Q: The target is the S4 RNA-binding domain of small ribosomal subunit protein uS4 from Thermoplasma acidophilum, and the binder is an antibody Fv.

Target: RRLQTIVFRKNLAISVRQARQLITHGHISVAGRRVTVPGMLVEAKDEDTIAYEENSPVANELHPI

Starting design: VH: QVQLQESGAGLVKPSETLSLTCGVAGGSFSGYYWSWIRQPPGKGLEWIGEISSSGSTYYNPSLKSRVTISVDTSKSQFSLKLSSVTAADTAVYYCARQSFHIRRPSYFYYWGQGTLVTVSS VL: DIQMTQSPSILSASVGDRVTITCRASQSIYKNLAWYQQKPGKAPTLVIYDATKLQSGVPSRFSGTESGTEFTLTISSLQPDDFATYYCQQNFDDPLTFGQGTKLEIK

In silico complex, binder last:
Amino acid sequence: RRLQTIVFRKNLAISVRQARQLITHGHISVAGRRVTVPGMLVEAKDEDTIAYEENSPVANELHPI
Amino acid sequence: QVQLQESGAGLVKPSETLSLTCGVAGGSFSGYYWSWIRQPPGKGLEWIGEISSSGSTYYNPSLKSRVTISVDTSKSQFSLKLSSVTAADTAVYYCARQSFHIRRPSYFYYWGQGTLVTVSS
Amino acid sequence: DIQMTQSPSILSASVGDRVTITCRASQSIYKNLAWYQQKPGKAPTLVIYDATKLQSGVPSRFSGTESGTEFTLTISSLQPDDFATYYCQQNFDDPLTFGQGTKLEIK
């Protein structure tokens, strides 16, 4: 399964397109490592490790525009 | 107020490269995605691709091999090059802005006026 | 690619009519749908975003609905200024795609 699809399914983005934009800008980690490849195939064991990058502004609920 | 305006040659010969620039006035240039969208005369809209203010691009797969979008933040401009054009590339070309937000959907509110580019010998 | 299919292609109506334009997505796009109005020689203008939300400055006679993959734009009482071409557009997955358009004409 592609990383951008899982990011959307985990509610980290409101669309698969937005997920691509988040990943490309370095806001997403897999198993604690930043990943910038939206098409990366994610193994089932790693799906629950997907999160916002630790110090990313998008991890804040009140994200500024 | 944000204003976008397309500029470039209105006539391009077949097999050559279509080149357009969008100038952006008003508002901040950073924090947005900038798109090119085209419309053949009497037909619908086709999204060409986008570039972020930091230079990250995504191109419509239907055009990907022929498209280059670039940004010049010092001039608040972004540009389109479409290579190897044919009559099928005759269209009105628009530039448009999209906000980048995790909580707010992002749609095209700000558009340029559009510029017709004709591909003809 | 997500295909957006609009119906009808052309709609003839009179001032004061209630009109409805439909857009169907080829897959689920959730609420990631916008409606644009375009008059001849002008750029499109945003009418509805997020499937159902009215853009600021757009008259309240415009409304949008969503059910599954079917989306509608309704004008409750058509005014002369509303004769235009309308496009739906999905913003769920790349590439961004538009419906083929509905031309709303005076009867």
């Amino acid at each position: 399964r592609r990383l951008q699809t899982i990011v959307f399914r985990k509610n980290l983005a409101i669309s698969v397109r937005q997920a691509r934009q988040l990943i490309t800008h370095g806001h997403i980690s897999v198993a604690g490592r930043r990943v910038t490849v939206p098409g990366m195939l994610v193994e089932a064991k790693d799906e629950d490790t997907i999160a916002y990058e630790e110090n990313s502004p998008v991890a804040n609920e009140l994200h500024p525009i | 107020q944000v204003q976008l305006q397309e500029s470039g040659a209105g006539l391009v010969k077949p097999s050559e490269t279509l080149s357009l620039t969008c100038g952006v006035a008003g508002g901040s240039f950073s924090g947005y995605y900038w798109s090119w969208i085209r419309q053949p005369p009497g037909k619908g809209l086709e999204w060409i691709g986008e570039i972020s203010s930091s230079g990250s691009t995504y191109y419509n797969p239907s055009l990907k091999s022929r498209v280059t979008i670039s940004v010049d933040t010092s001039k608040s401009q972004f540009s389109l090059k479409l290579s190897s054009v044919t009559a099928a590339d005759t269209a009105v070309y628009y530039c448009a802005r999209q906000s980048f937000h995790i909580r707010r959907p992002s749609y095209f509110y700000y558009w340029g006026q559009g510029t017709l580019v004709t591909v003809s010998s | 690619d997500i295909q957006m299919t609009q119906s009808p292609s052309i709609l003839s109506a009179s001032v004061g009519d209630r009109v409805t334009i439909t857009c169907r997505a080829s897959q689920s796009i959730y609420k990631n749908l916008a409606w644009y109005q375009q008059k001849p020689g002008k750029a499109p203008t945003l009418v509805i975003y997020d499937a159902t939300k009215l853009q600021s400055g757009v008259p309240s006679r415009f409304s949008g609905t969503e059910s599954g993959t079917e989306f509608t734009l309704t004008i409750s009482s058509l005014q002369p200024d509303d004769f235009a071409t309308y496009y739906c557009q999905q913003n769920f997955d790349d590439p961004l795609t538009f419906g083929q358009g509905t031309k709303l004409e005076i009867k």

How does this design sit?

A: Every structure here is modeled, so read each effect on binding as a prediction, not a measurement. Numbering runs sequentially along each chain.

Heavy-chain Glu50 and light-chain Asp94 form salt bridges with target Arg17 and Arg20. Light-chain Phe92 rests against target Phe8, Ser15 and Val16, while heavy-chain Tyr33 meets target Gln21 and His25. The heavy-chain CDR3 backbone hydrogen-bonds to target Gln18. This design is the incumbent until a variant improves on it.

Q: What happens with heavy-chain E50H and Y58Q plus light-chain F92V?

A: Predicted binding is greatly reduced. The mutations remove an acid paired with the target arginines and the rings lying against target Arg20 and Phe8. No reliable pose emerges, so the new contacts are unknown.

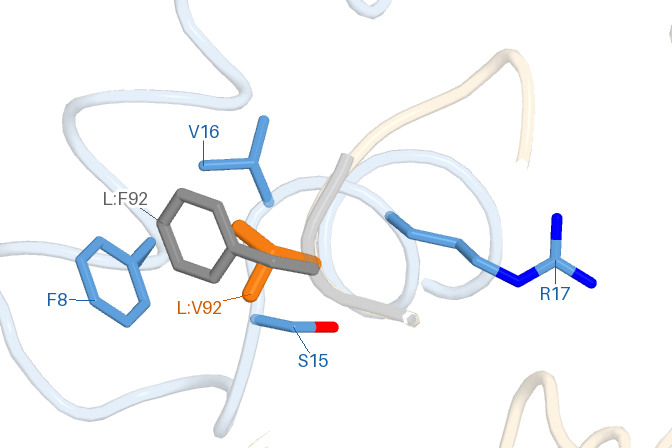
Light-chain F92V is overlaid on the earlier pose, with the old side chain gray, the new one orange, and target Phe8, Ser15, Val16 and Arg17 blue. The close-ups each come from a single predicted structure, whose polar contacts are dashed; a bond that most other predictions lack is treated as absent in the text.

Q: And heavy-chain Y33N, E50D and F100H?

A: This is a poorer predicted binder, with an uncertain placement. Heavy-chain Tyr33 and Phe100 cover target Gln21, Leu22 and His25 in the incumbent, and smaller polar replacements may cover them less well.

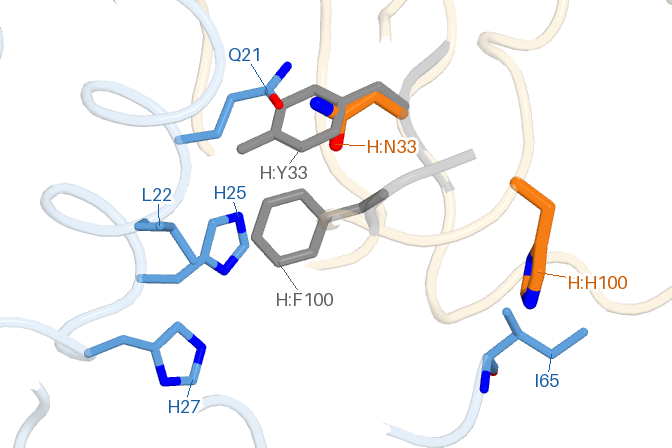
Heavy-chain F100H and Y33N are overlaid on the earlier pose near target Gln21, Leu22 and His25.

Q: What about heavy-chain Y33F with E50D?

A: The pair is expected to reduce affinity. Phenylalanine lacks the hydroxyl for bonding to target His25, and the shorter aspartate may reach the arginines less easily, though there is no dependable pose to check.

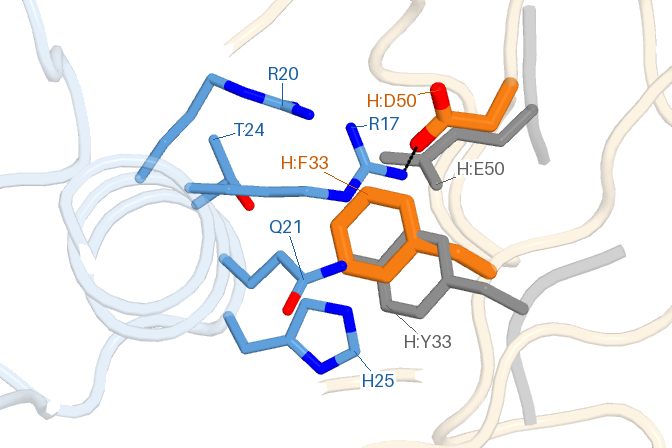
Heavy-chain Y33F and E50D appear with target Arg17, Arg20, Gln21 and His25.

Q: How do heavy-chain Y58K and H101N fare?

A: Predicted binding is reduced. The original rings lie against target Arg20 and Ile65, respectively. Lysine might repel that arginine, but its placement is unresolved.

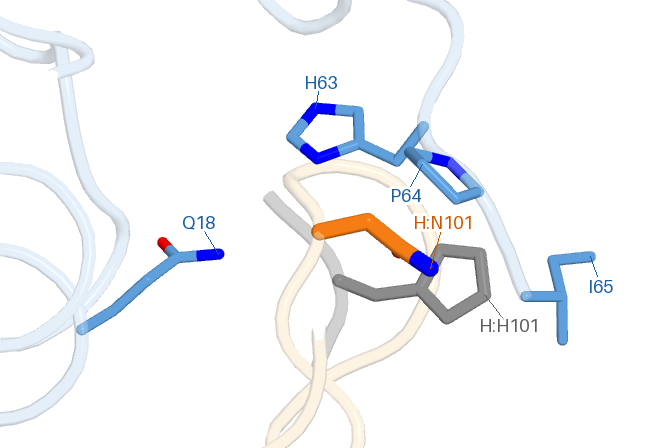
Heavy-chain H101N is shown with target Gln18, His63 and Ile65.

Q: And heavy-chain Y33R with light-chain F92Y?

A: That variant is a much poorer predicted binder, without a trustworthy pose. Swapping the ring beside target His25 for a positive charge may suit this basic surface badly, as may adding a hydroxyl near target Phe8 and Val16.

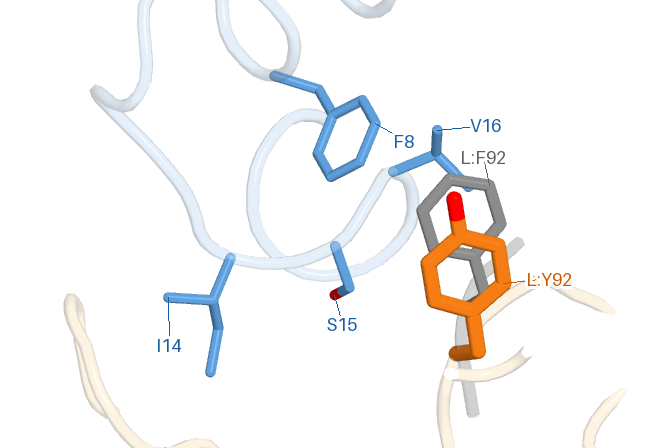
Light-chain F92Y is shown with target Phe8, Ser15 and Val16.

Q: What do heavy-chain S52D and H101L do?

A: They are expected to enhance affinity, and both carry forward. Heavy-chain Asp52 hydrogen-bonds to and packs against target His25, which serine only grazed. Heavy-chain Leu101 keeps the backbone bond to target Gln18 and trades contact with target Ile65 for His63. Either mutation could supply the gain.

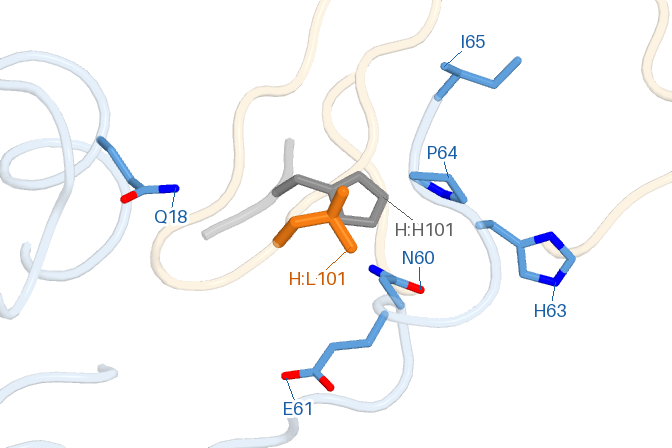
Heavy-chain H101L appears with target Gln18, His63 and Ile65.

Q: From there, what about heavy-chain S56E, F100I and L101G?

A: Predicted binding is reduced, and the pose moves. The glutamate finds no lasting partner, isoleucine meets target His25 instead of Leu22 and His27, and glycine gives up the packing against target His63. Lost nonpolar coverage is a plausible cause.

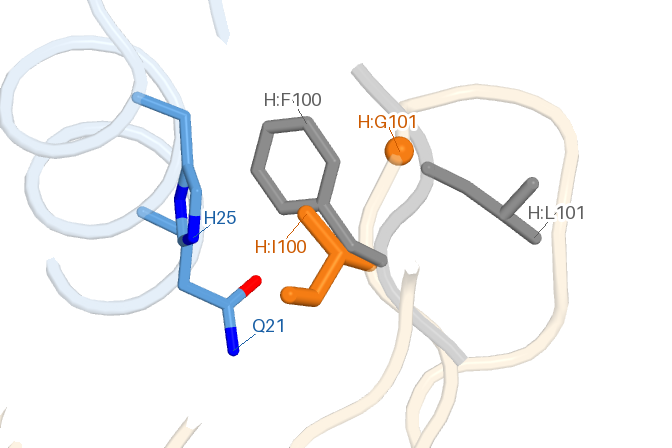
Heavy-chain F100I and L101G appear near target Gln21 and His25, with the old binder overlaid on the new pose.

Q: And heavy-chain T57S and F100M with light-chain N91D?

A: This is a better predicted binder and becomes the incumbent. Light-chain Asp91 gains a backbone hydrogen bond with target Ser15, and its charge may complement target Arg17. Heavy-chain Glu50 adds a bond to target His25. The new serine and methionine touch the target only lightly, but the contributions cannot be separated.

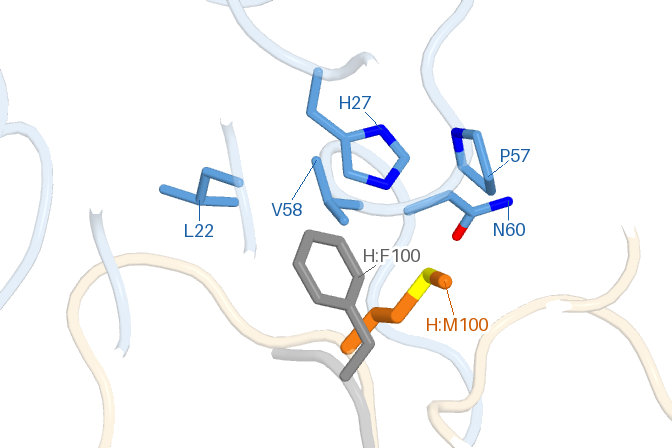
Heavy-chain F100M is shown with target Leu22, His27 and Val58.

Q: What follows from heavy-chain D52S and R103G with light-chain D91N?

A: They are expected to reduce affinity sharply. Reverting the aspartates loses their bonds to target His25 and Ser15. Glycine also gives up the arginine's packing against target Leu12 and its backbone bond to target Gln18.

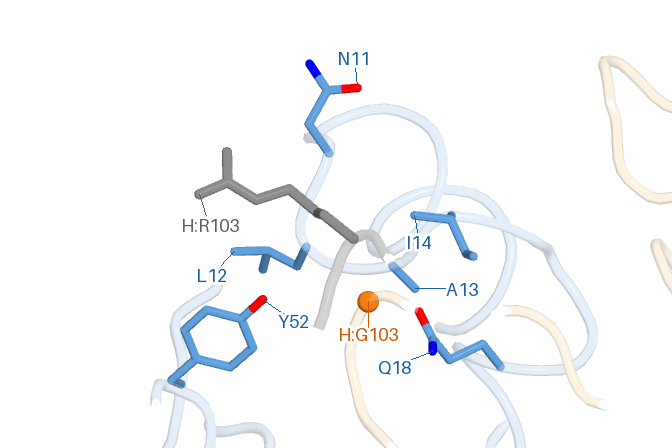
Heavy-chain R103G appears with target Leu12, Ile14 and Gln18.

Q: And heavy-chain R103Y alone?

A: Predicted binding is greatly reduced. Tyrosine keeps neither of the arginine's contacts, the binder repositions, and heavy-chain Glu50 loses its bonds to target Gln21 and His25. One loop mutation thus appears to disturb the wider interface.

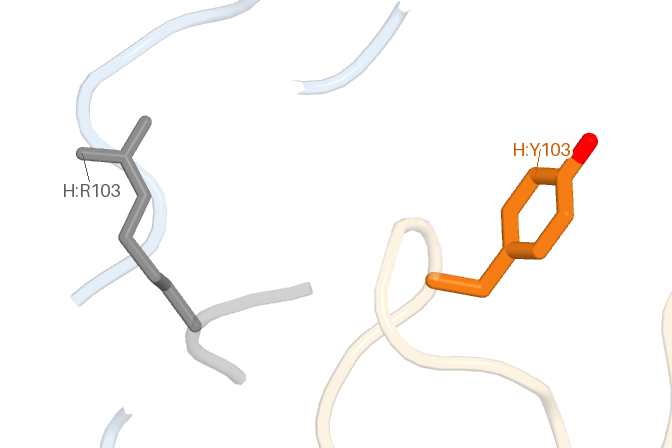
Heavy-chain R103Y is shown with the old binder overlaid on the new pose and no target residue in range.

Q: How about heavy-chain Y58W, S99F and L101K?

A: The result is a much poorer predicted binder. Tryptophan still lies against target Arg20, and lysine bonds to the backbone of target Leu62. Phenylalanine, however, cannot make serine's hydrogen bonds to the backbone of target His63 and Ile65, and its bulk may contribute to the altered pose.

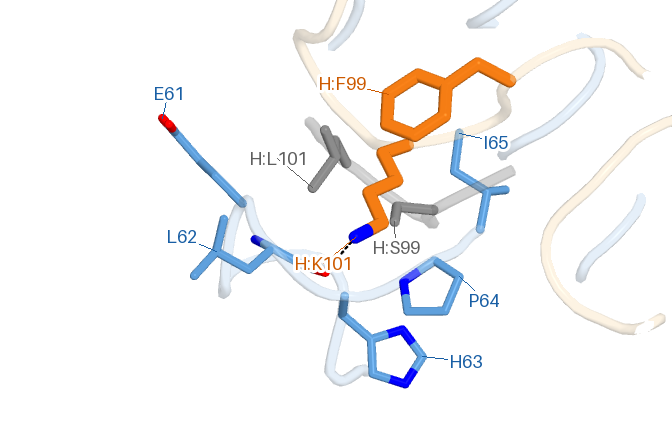
Heavy-chain L101K and S99F appear with target Glu61 through Ile65.

Q: What about heavy-chain Y33K, R104Y and Y107R?

A: These are expected to reduce affinity substantially. The new tyrosine reaches target Leu62 and His63, but the new arginine loses most contact with target Ile65. Lysine sits close to target Arg17, suggesting repulsion, and heavy-chain Glu50 loses its salt bridge to target Arg20.

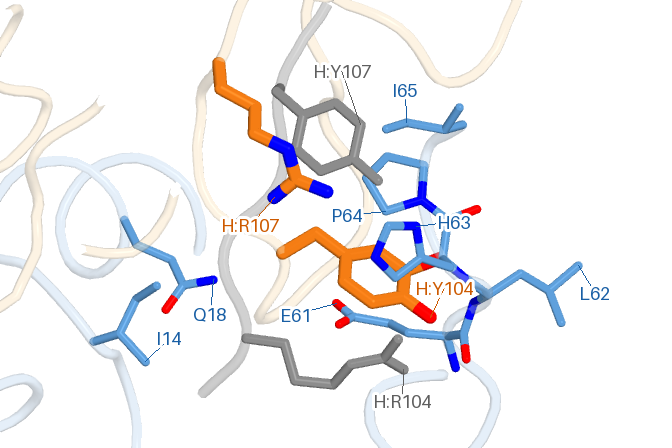
Heavy-chain R104Y and Y107R are shown with target Leu62, His63 and Ile65.

Q: And heavy-chain S57N?

A: Predicted binding is essentially unchanged, so the incumbent keeps serine. Both small polar residues merely brush target Thr24 and His25.

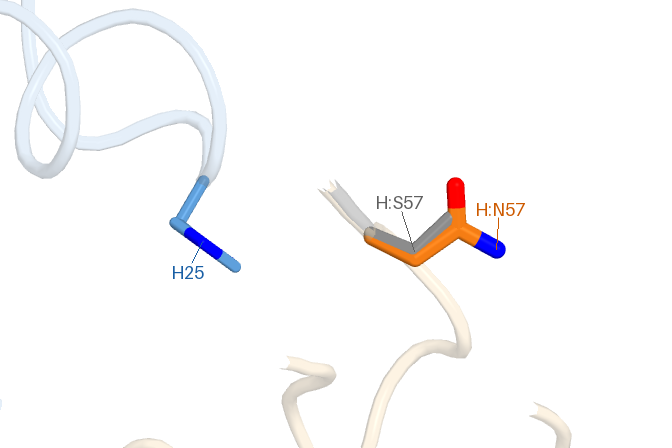
Heavy-chain S57N appears beside target His25.

Q: What does heavy-chain S106G do?

A: Predicted binding is improved, and the mutation joins the incumbent. Serine has no steady partner and glycine only grazes target Arg17, so the effect looks indirect. Heavy-chain Ile102 gains packing and a backbone bond with target Gln18, and heavy-chain Met100 settles against target His27, while heavy-chain Ser99 and Leu101 lose hydrogen bonds. Glycine's backbone freedom may let the loop seat better.

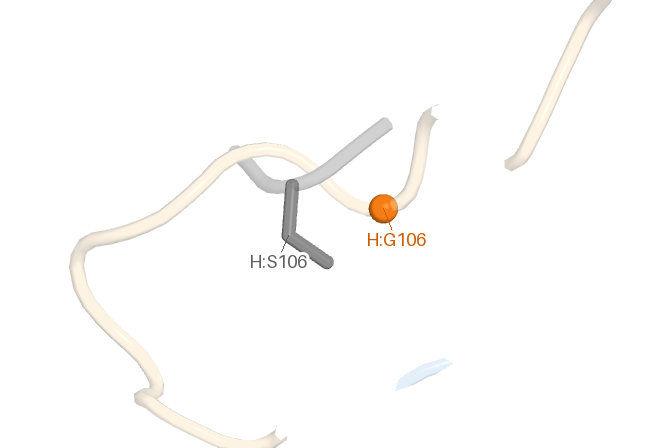
Heavy-chain S106G is shown with no target residue near enough to draw.

Q: And heavy-chain Y33S and R104L with light-chain D94W?

A: This is a far poorer predicted binder that cannot be placed reliably. Tryptophan cannot replace the salt bridges to target Arg17 and Arg20. The heavy-chain mutations also remove side chains that contact target Gln21, His25 and Ile65.

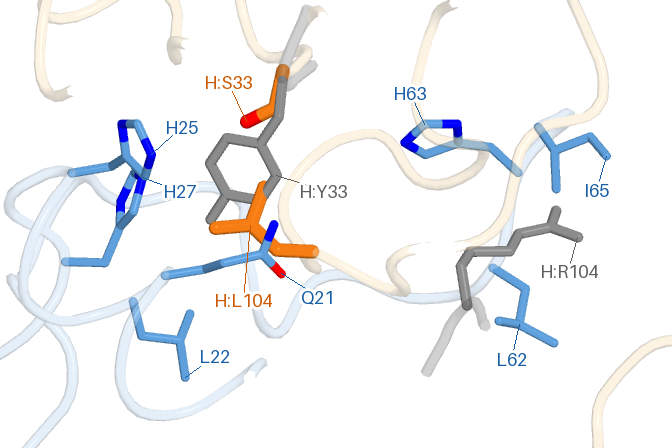
Heavy-chain R104L and Y33S are overlaid on the earlier pose near target Gln21, His25 and Ile65.

Q: How do heavy-chain L101V and G106S fare with light-chain D91N?

A: Predicted binding is strongly reduced. Valine loses leucine's packing against target Val58 and His63, and asparagine loses the bond to target Ser15. The contacts with target Gln18 and His27 that arrived with glycine also disappear, consistent with the loop slipping back.

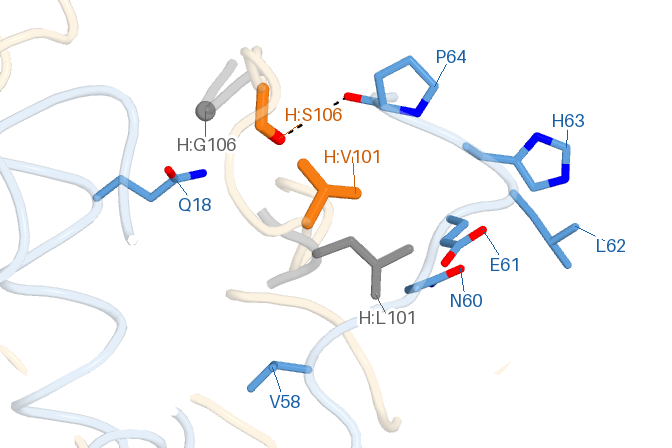
Heavy-chain L101V and G106S appear with target Gln18, Val58 and His63.

Q: And heavy-chain R103G by itself?

A: It is expected to reduce affinity. In this incumbent the arginine only skims target Glu61 and Leu62, and glycine makes no lasting contact, so the contacts explain little of the loss.

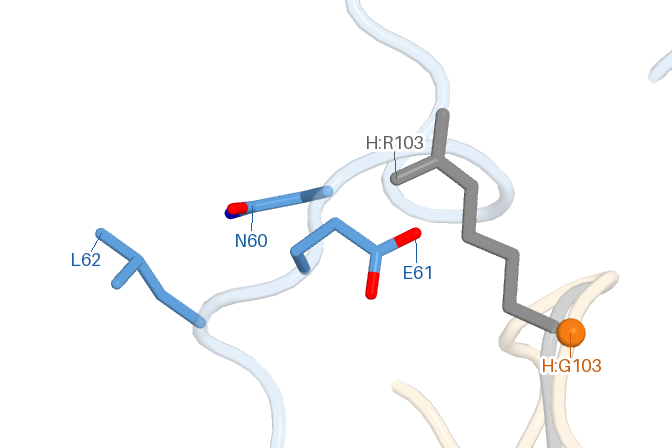
Heavy-chain R103G is shown with target Asn60, Glu61 and Leu62.

Q: What about heavy-chain S57G with light-chain F92V and D94N?

A: That variant is a much poorer predicted binder. Neutral asparagine loses the salt bridges to target Arg17 and Arg20. Valine keeps the backbone bonds but no longer packs against target Phe8 or Val16. Glycine's contacts match serine's, making the light-chain mutations the likelier causes.

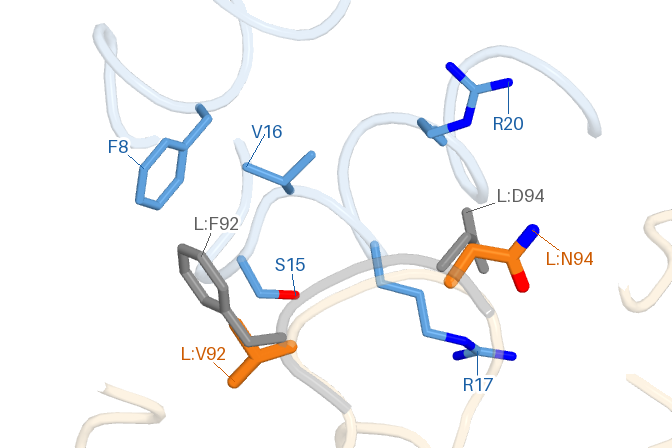
Light-chain F92V and D94N appear with target Phe8, Val16, Arg17 and Arg20.

Q: Which design comes out best overall?

A: The one carrying heavy-chain S52D, T57S, F100M, H101L and S106G with light-chain N91D. It is a far better predicted binder than the start, with a confidently modeled interface.

Final design: VH: QVQLQESGAGLVKPSETLSLTCGVAGGSFSGYYWSWIRQPPGKGLEWIGEIDSSGSSYYNPSLKSRVTISVDTSKSQFSLKLSSVTAADTAVYYCARQSMLIRRPGYFYYWGQGTLVTVSS VL: DIQMTQSPSILSASVGDRVTITCRASQSIYKNLAWYQQKPGKAPTLVIYDATKLQSGVPSRFSGTESGTEFTLTISSLQPDDFATYYCQQDFDDPLTFGQGTKLEIK

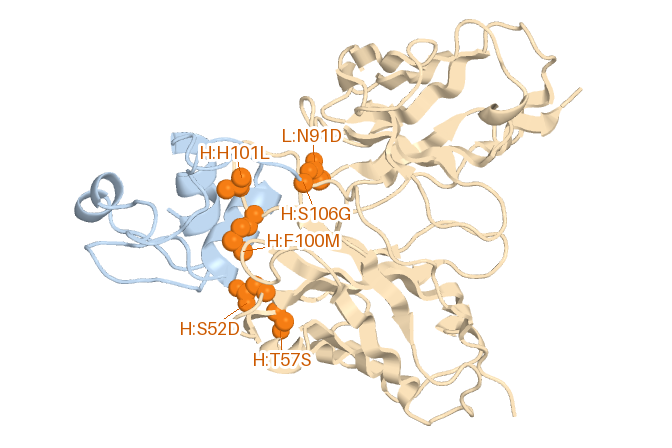
The final complex shows the target in pale blue and the binder in pale orange, with side chains that differ from the start as orange spheres.

Q: What does this target want from a binder?

A: The predictions favor acids facing target Arg17 and Arg20, supplied by heavy-chain Glu50 and light-chain Asp94. Heavy-chain Asp52 and light-chain Asp91 add hydrogen bonds to target His25 and Ser15. Aromatic rings flank this polar center: light-chain Phe92 against target Phe8 and Val16, heavy-chain Tyr33 against target Gln21 and His25, and heavy-chain Tyr58 against target Arg20.

In the heavy-chain CDR3, they favor nonpolar Met100, Leu101 and Ile102 around target Val58, with glycine at position 106. They argue against replacing heavy-chain Arg103 with glycine or tyrosine. They also discourage shortening or neutralizing the central acids, shrinking the flanking rings, and placing positive charge near the target arginines, although those lessons rest on combined mutations.